# Reshaping a minibinder against SepF, swap by swap

The binder covered a largely helical surface of SepF, a cell division protein, here from Coprobacillaceae. Leucine, valine and aromatic side chains lay there alongside charged ones.

Target sequence: MLENIKSWLFDESGEDNQQESHQIKNEVVRWNVNNIDQLDSIGDDFKNHKIIVCTFNDNVIKRALDFISGLCYVLQYQDIKINDDTYMFLPSYISYESKGQ

Starting minibinder, 85 residues: SLEAQLKILQGRVKEIEKLDEDDYINALGLLWYFKSFVKEYDEASPEEREKLKDEVEELRKRMDEKLSEIEKKYGIKFEDFYENN

Folding the sequences together gives this model.
Amino acid sequence: MLENIKSWLFDESGEDNQQESHQIKNEVVRWNVNNIDQLDSIGDDFKNHKIIVCTFNDNVIKRALDFISGLCYVLQYQDIKINDDTYMFLPSYISYESKGQ
Amino acid sequence: SLEAQLKILQGRVKEIEKLDEDDYINALGLLWYFKSFVKEYDEASPEEREKLKDEVEELRKRMDEKLSEIEKKYGIKFEDFYENN
Repeated sequence: MLENIKSWLFDESGEDNQQESHQIKNEVVRWNVNNIDQLDSIGDDFKNHKIIVCTFNDNVIKRALDFISGLCYVLQYQDIKINDDTYMFLPSYISYESKGQ
Repeated sequence: SLEAQLKILQGRVKEIEKLDEDDYINALGLLWYFKSFVKEYDEASPEEREKLKDEVEELRKRMDEKLSEIEKKYGIKFEDFYENN
């Protein structure tokens, strides 16, 4: 689990699929997260400062959120729980307010 | 250098795996972004590097803060190649 990402992180594999696509304006991306291998592409969206909404499958949510919270820490993203399986991740410059609790 | 800092962080993150898997996976997220950024910085032109310079320093500070939190949580000290400045 996370083996491809760990191999890259620790220089054990040469898998380098960096698509430096950057013509990015502030945009919203919706992810349906069913496989840990998706985290690499989700990380690219974080790197490009997108607003990210993830709906997680139960079998990956714990590990995916652990990984993503590390991304949020270093990028100063807000992580906002919408419901049990859906989270929204906002760059720090975007204000968020929850009403009607 | 950034590559040297990356090697040190890689080793420290490996040590976290021995402590707690949840904290380890969280640290993998931090390391993922840092390594991605080091690659971008190393491939950037001198002009682009100047624009990235402040971000590099800020990222390093946040990584150090997180690792310090782990040290305090588990009562440990990571090995540090930069012990003498």

The binder's helix 2 made most of the contacts, joined by helices 1 and 3. All structures and effects on binding were computed predictions, not measurements. Each step applied swaps to the parent sequence, meaning the best binder so far.

## Step 1: Ile25Asn

Once Ile25Asn was introduced, predicted binding became far weaker. In helix 2, Ile25 had nestled against the target's Leu2, Arg63, Asp66 and Phe67, whereas the variant could not be placed reliably. A polar amide was probably a poor substitute for that hydrophobic packing.

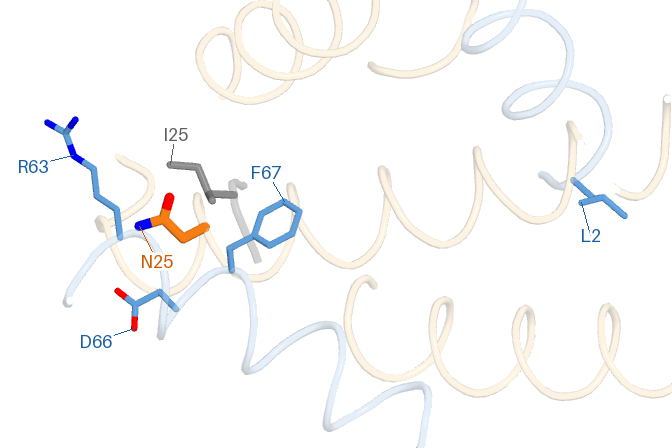
Ile25Asn near target Leu2, Arg63, Asp66 and Phe67, with the old side chain gray, the new one orange and target residues blue. Each close-up shows one of several predicted models, with close polar atoms joined by dashes; only those that persist from model to model count as bonds in the text.

## Step 2: Glu21Trp/Tyr24Gln/Lys35Met

In silico, the Glu21Trp/Tyr24Gln/Lys35Met variant's affinity declined steeply, and its position was uncertain. Glu21 and Lys35 had formed salt bridges with target Arg63 and Asp11, respectively, while Tyr24 rested on target Lys6. Removing both charges may have hurt, but no swap was isolated.

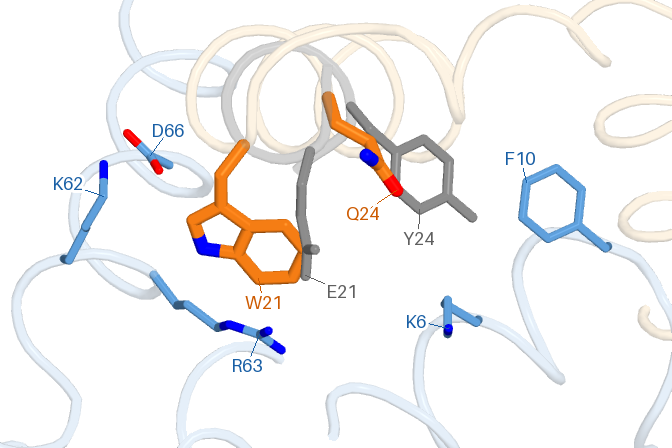
Glu21Trp and Tyr24Gln, overlaid on the parent's pose, near target Lys6 and Arg63.

## Step 3: Leu31Ala/Phe37Ser

Grafting Leu31Ala/Phe37Ser onto the parent sequence greatly loosened its predicted grip. Leu31 had covered target Leu9 and Phe10, and Phe37 had only grazed target Lys47. No dependable complex emerged, perhaps because the smaller side chains removed packing at the interface or within the binder.

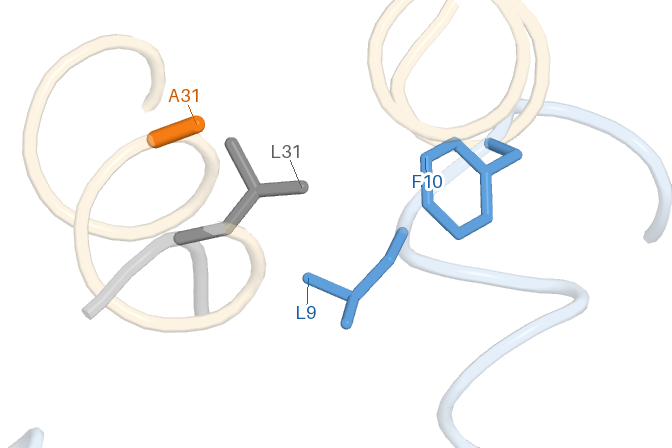
Leu31Ala, overlaid on the parent's pose, beside target Leu9 and Phe10.

## Step 4: Glu21Asp/Gly29His/Lys35Glu

With Glu21Asp/Gly29His/Lys35Glu in place, modelled engagement was far worse, with no clear binding mode. Gly29 had lightly touched target Phe67, Gly70 and Leu71, where a histidine ring may not fit. Reversing the charge of Lys35 could also have repelled its former partner, target Asp11.

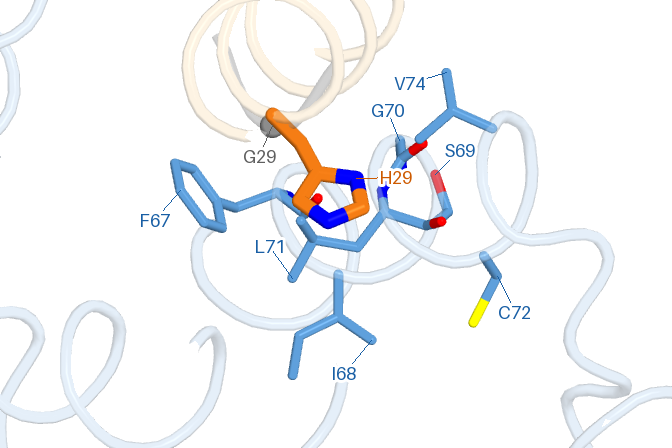
Gly29His, overlaid on the parent's pose, facing target Phe67, Gly70 and Leu71.

## Step 5: Leu30Tyr

Leu30Tyr was likely a major setback, as the prediction no longer settled on a pose. Leu30 had lain against target Gly70 and Val74. Because glycine lets helices approach closely, there was plausibly too little room for a long, rigid tyrosine.

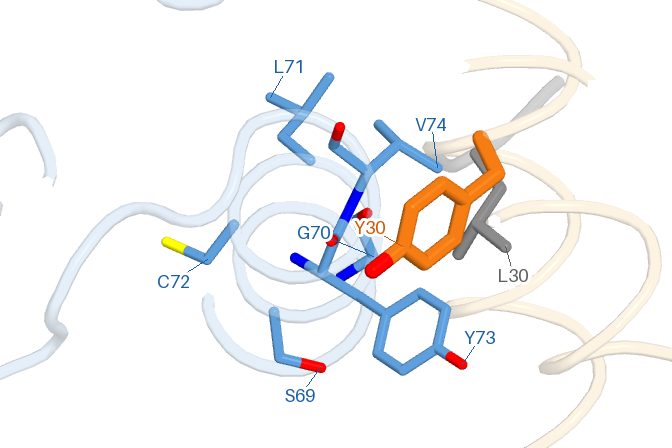
Leu30Tyr, overlaid on the parent's pose, near target Gly70, Tyr73 and Val74.

## Step 6: Asp22Pro/Tyr24Arg/Gly29Asp

Once Asp22Pro/Tyr24Arg/Gly29Asp was introduced, the design became a much weaker predicted binder, without a trustworthy pose. Proline could not reproduce the salt bridge from Asp22 to target Lys62, and arginine put positive charge where Tyr24 had met target Lys6. Burying an aspartate at binder position 29 may also have been costly.

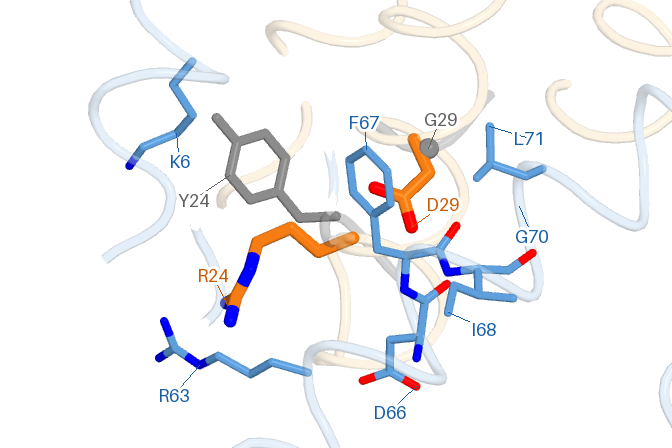
Gly29Asp and Tyr24Arg, overlaid on the parent's pose, near target Lys6, Phe67 and Gly70.

## Step 7: Asn26His/Asp64Val

The computed affinity of Asn26His/Asp64Val improved, making it the parent sequence. Asn26 had hydrogen-bonded to target Ser69 and the Asp66 backbone. His26 kept the Ser69 bond, reached the target's Gly70 backbone instead and packed against both residues. A ring that both packs and hydrogen-bonds seemed suited to this spot, although Val64, in helix 3 without lasting target contact, may have contributed.

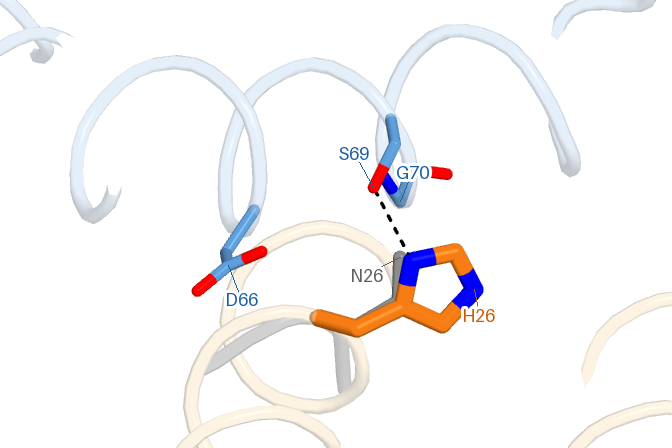
Asn26His beside target Asp66, Ser69 and Gly70.

## Step 8: Tyr33Trp/Glu40Asn/Met63Phe

Adding Tyr33Trp/Glu40Asn/Met63Phe sharply loosened the modelled grip and left the placement unresolved. Tyr33 had sat against target Lys47 and Leu75, Met63 had brushed target Val74, and Glu40 had no steady partner. Two bulkier aromatics may have crowded this patch.

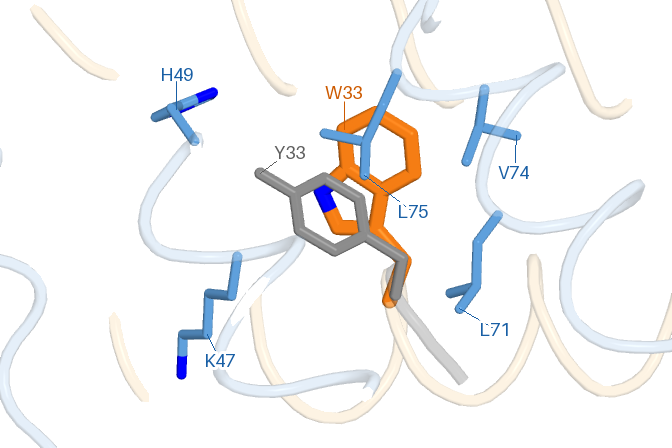
Tyr33Trp, overlaid on the parent's pose, near target Lys47, Val74 and Leu75.

## Step 9: Lys66Gly

With Lys66Gly in place, the target was predicted to be better engaged, and the swap was kept. In helix 3, Lys66 had leaned on target Tyr73, which glycine hardly reached. Elsewhere, binder Lys7 gained a salt bridge to target Glu12 and binder Lys35 a hydrogen bond to the target's Asp11 backbone, while binder Asp22 lost a bridge to target Arg63. The local contacts did not explain the gain.

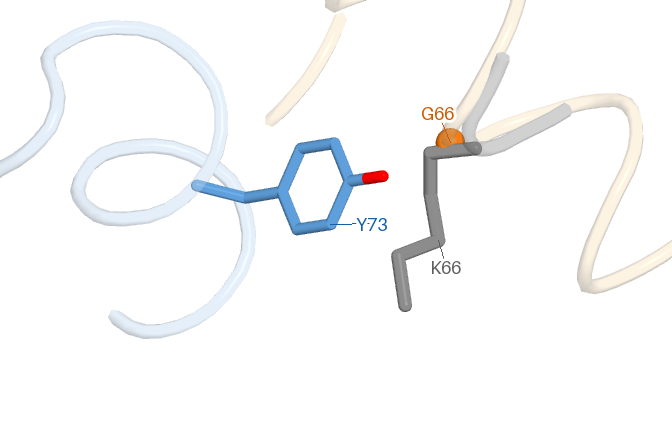
Lys66Gly next to target Tyr73.

## Step 10: Ile25Asn/Tyr33Val/Glu57Leu

Ile25Asn/Tyr33Val/Glu57Leu was predicted to be a wash and was not kept. Asn25 retained target Leu2 and Asp66 but lost Arg63 and Phe67. Val33 traded target Lys47 for Leu71 and Val74 while keeping Leu75, and Leu57 stayed off the interface. Better hydrophobic packing by Val33 may have offset the cost of Asn25.

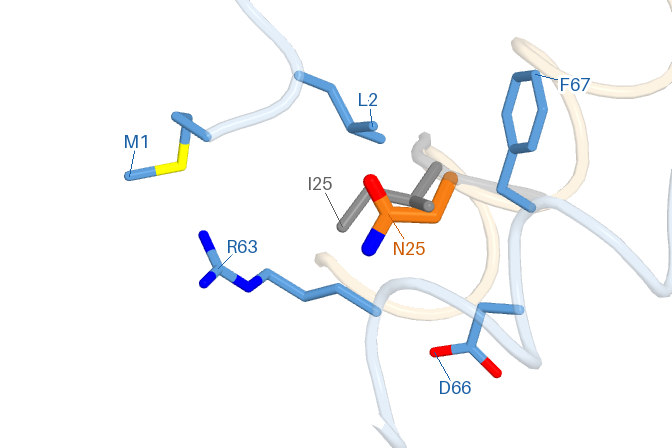
Ile25Asn among target Leu2, Arg63, Asp66 and Phe67.

## Step 11: Val38Ala

Once Val38Ala was introduced, expected binding became far weaker, with no credible pose. Val38 had made no consistent target contact, so the interface offered no explanation. It may have braced helix 2 within the binder's own fold.

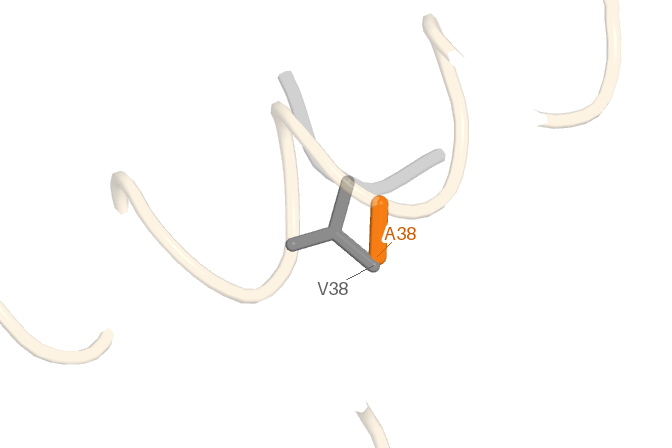
Val38Ala, overlaid on the parent's pose, with no target residue close enough to draw.

## Step 12: Tyr33Val/Arg62Asn/Tyr82Met

In silico, the Tyr33Val/Arg62Asn/Tyr82Met variant's affinity improved, and it became the parent sequence. Where Tyr33 had met target Lys47 and Leu75, compact Val33 fitted against the aliphatic Leu71, Val74 and Leu75, and binder Phe37 now packed against that lysine. Asn62 preserved arginine's hydrogen bond to the target's Val74 backbone but let go of Gln76. Met82, in helix 4, lay outside the interface. Valine was a plausible source of the gain, though never tested alone.

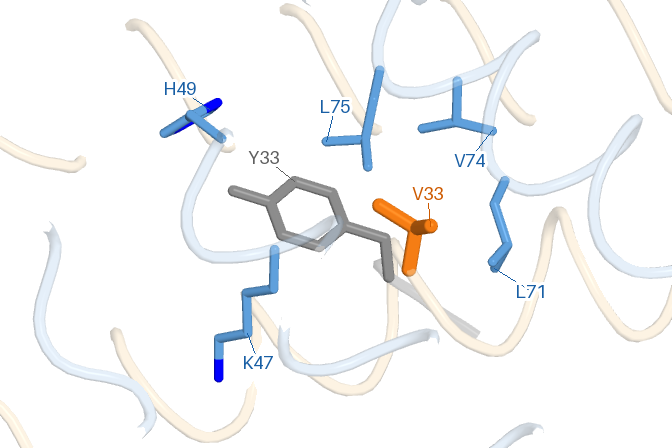
Tyr33Val near target Lys47, Leu71, Val74 and Leu75.

## Step 13: Leu2Met/Ile25Asn/Tyr41Phe

Grafting Leu2Met/Ile25Asn/Tyr41Phe onto the parent sequence loosened its predicted grip. Of isoleucine's target partners, Asn25 kept only Asp66, and binder Gln10 and Lys14 came away from target Phe10. Neither of the other swapped positions steadily touched the target, making Asn25 the likeliest cause.

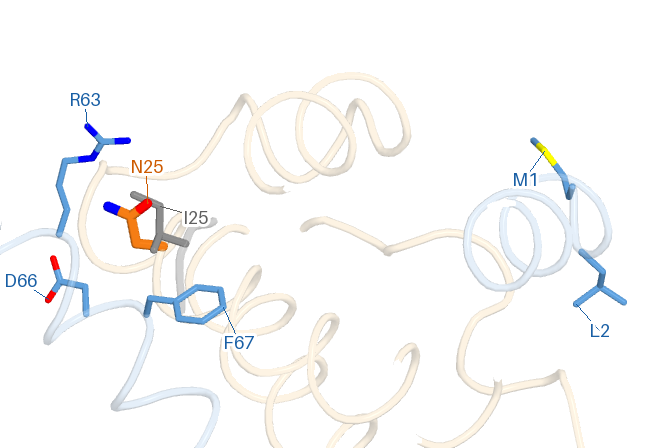
Ile25Asn beside target Leu2, Arg63, Asp66 and Phe67.

## Step 14: Ser36Glu/Asp42Glu/Glu50Gln

With Ser36Glu/Asp42Glu/Glu50Gln in place, modelled engagement was about equal to that of the parent sequence, which was retained. Ser36 had touched target Lys47. Glu36 added a salt bridge to it and reached target Trp8, but also approached the target's Asp40 and Asp44, so attraction and repulsion may have cancelled. The other swaps lay off the interface.

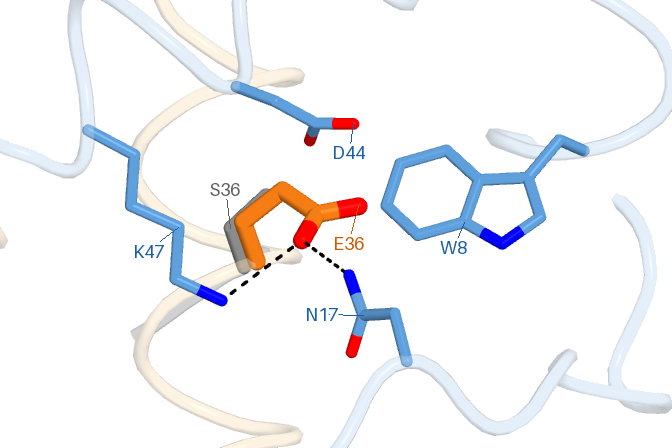
Ser36Glu near target Trp8, Asp44 and Lys47.

## Step 15: Lys14His

Lys14His was likely a setback, by the prediction. Both side chains reached from helix 1 to target Phe10, so the contacts gave no clear reason. Lysine's flexibility or its greater preference for helices may have mattered.

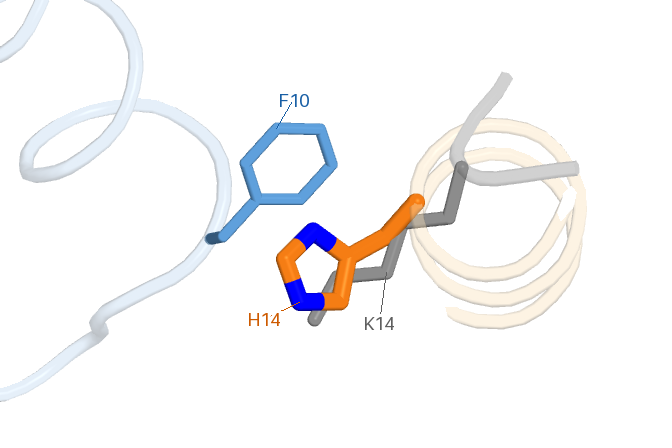
Lys14His against target Phe10.

## Step 16: Glu21Val/Gly29Met/Val33Ser

Once Glu21Val/Gly29Met/Val33Ser was introduced, computed binding became far weaker and the pose unreliable. In this parent, Glu21 had touched target Met1. Methionine probably crowded the gap between Gly29 and the target helix, while serine offered little to replace valine's packing on target Leu71, Val74 and Leu75.

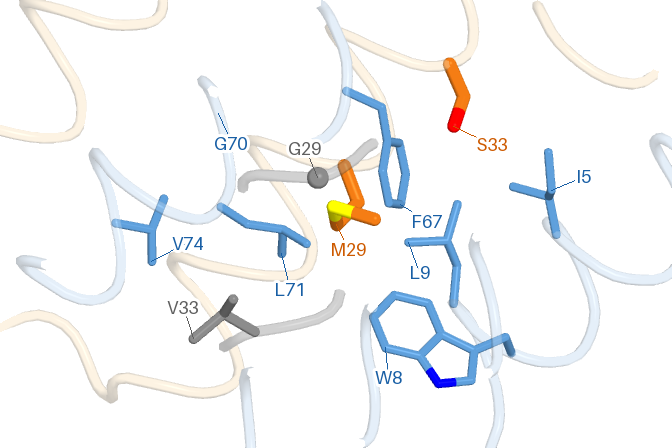
Gly29Met and Val33Ser, overlaid on the parent's pose, near target Phe67, Leu71 and Val74.

## Step 17: Ile25Asn/Arg60Ala

The computed affinity of Ile25Asn/Arg60Ala declined relative to the parent sequence. Asn25 again held only target Asp66, and the binder shifted, drawing its Gln10 and Lys14 off target Phe10. Ala60 skimmed target Leu2 and Ile5, whereas Arg60 had no regular partner. Losing isoleucine may have helped the binder slide.

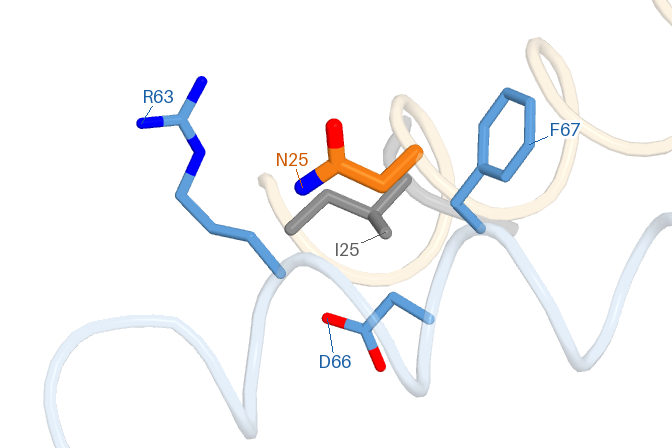
Ile25Asn, with the old binder overlaid on the new pose, near target Arg63, Asp66 and Phe67.

## Step 18: Glu21Arg/Tyr24Phe/Gly29Ser

Grafting Glu21Arg/Tyr24Phe/Gly29Ser onto the parent sequence severely loosened its predicted grip, leaving no convincing complex. Glu21 and Tyr24 had contacted target Met1 and Lys6, respectively. Even serine may have been too large to replace Gly29, though arginine near target Arg63 or the lost tyrosine hydroxyl could also have been responsible.

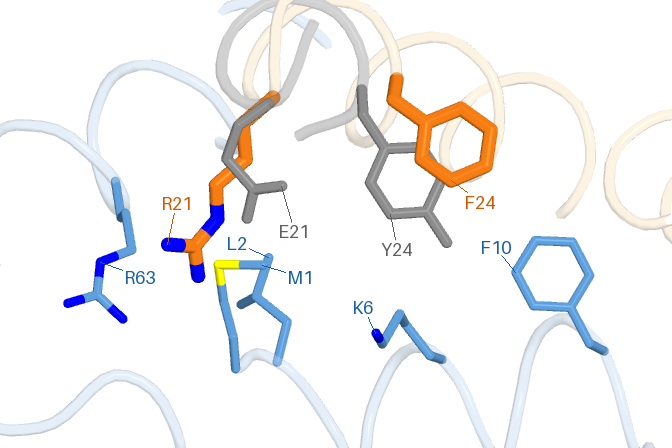
Glu21Arg and Tyr24Phe, overlaid on the parent's pose, near target Met1, Lys6 and Arg63.

## The design carrying Asn26His/Tyr33Val/Arg62Asn/Asp64Val/Lys66Gly/Tyr82Met

The best design combined steps 7, 9 and 12. It was predicted to bind far better than the start, through a confidently modelled interface.

Final sequence: SLEAQLKILQGRVKEIEKLDEDDYIHALGLLWVFKSFVKEYDEASPEEREKLKDEVEELRKNMVEGLSEIEKKYGIKFEDFMENN

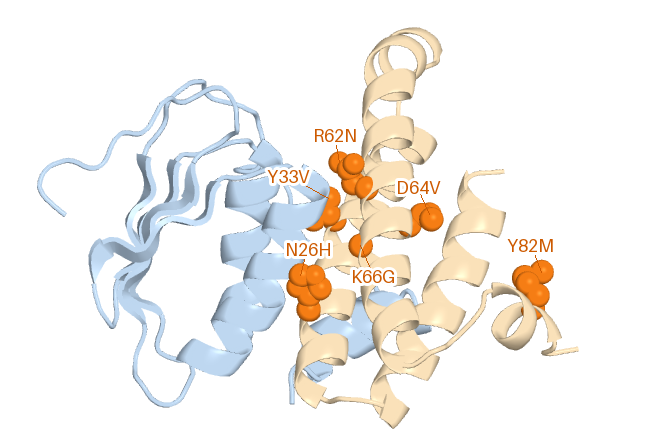
The whole final complex, with the target pale blue, the binder pale orange and side chains that differ from the start as orange spheres.

## What SepF wanted from a binder

The predictions favored a closely fitted hydrophobic face on helix 2. Binder Ile25, Leu28 and Leu31 together covered target Leu2, Leu9, Phe10 and Phe67, while Leu30 and Val33 met the target helix from Gly70 to Leu75. Binder Trp32 packed on target Trp8, Phe67 and Leu71 and hydrogen-bonded to Asp40, although, like Leu28, it was never varied.

Around that face, the favored binder used His26 and Asn62 to hydrogen-bond to the target backbone, and Lys35 to do likewise at target Trp8 and Leu9. Single swaps supported lysine at binder position 14, valine at 38 and glycine at 66.

The predictions argued against asparagine at binder position 25 and tyrosine at 30. Less certainly, because other swaps came along, they disfavored any tested replacement of Gly29, a shortened Leu31, and tryptophan or serine at 33. Overall, they favored matching side-chain size to the available space while preserving hydrophobic packing.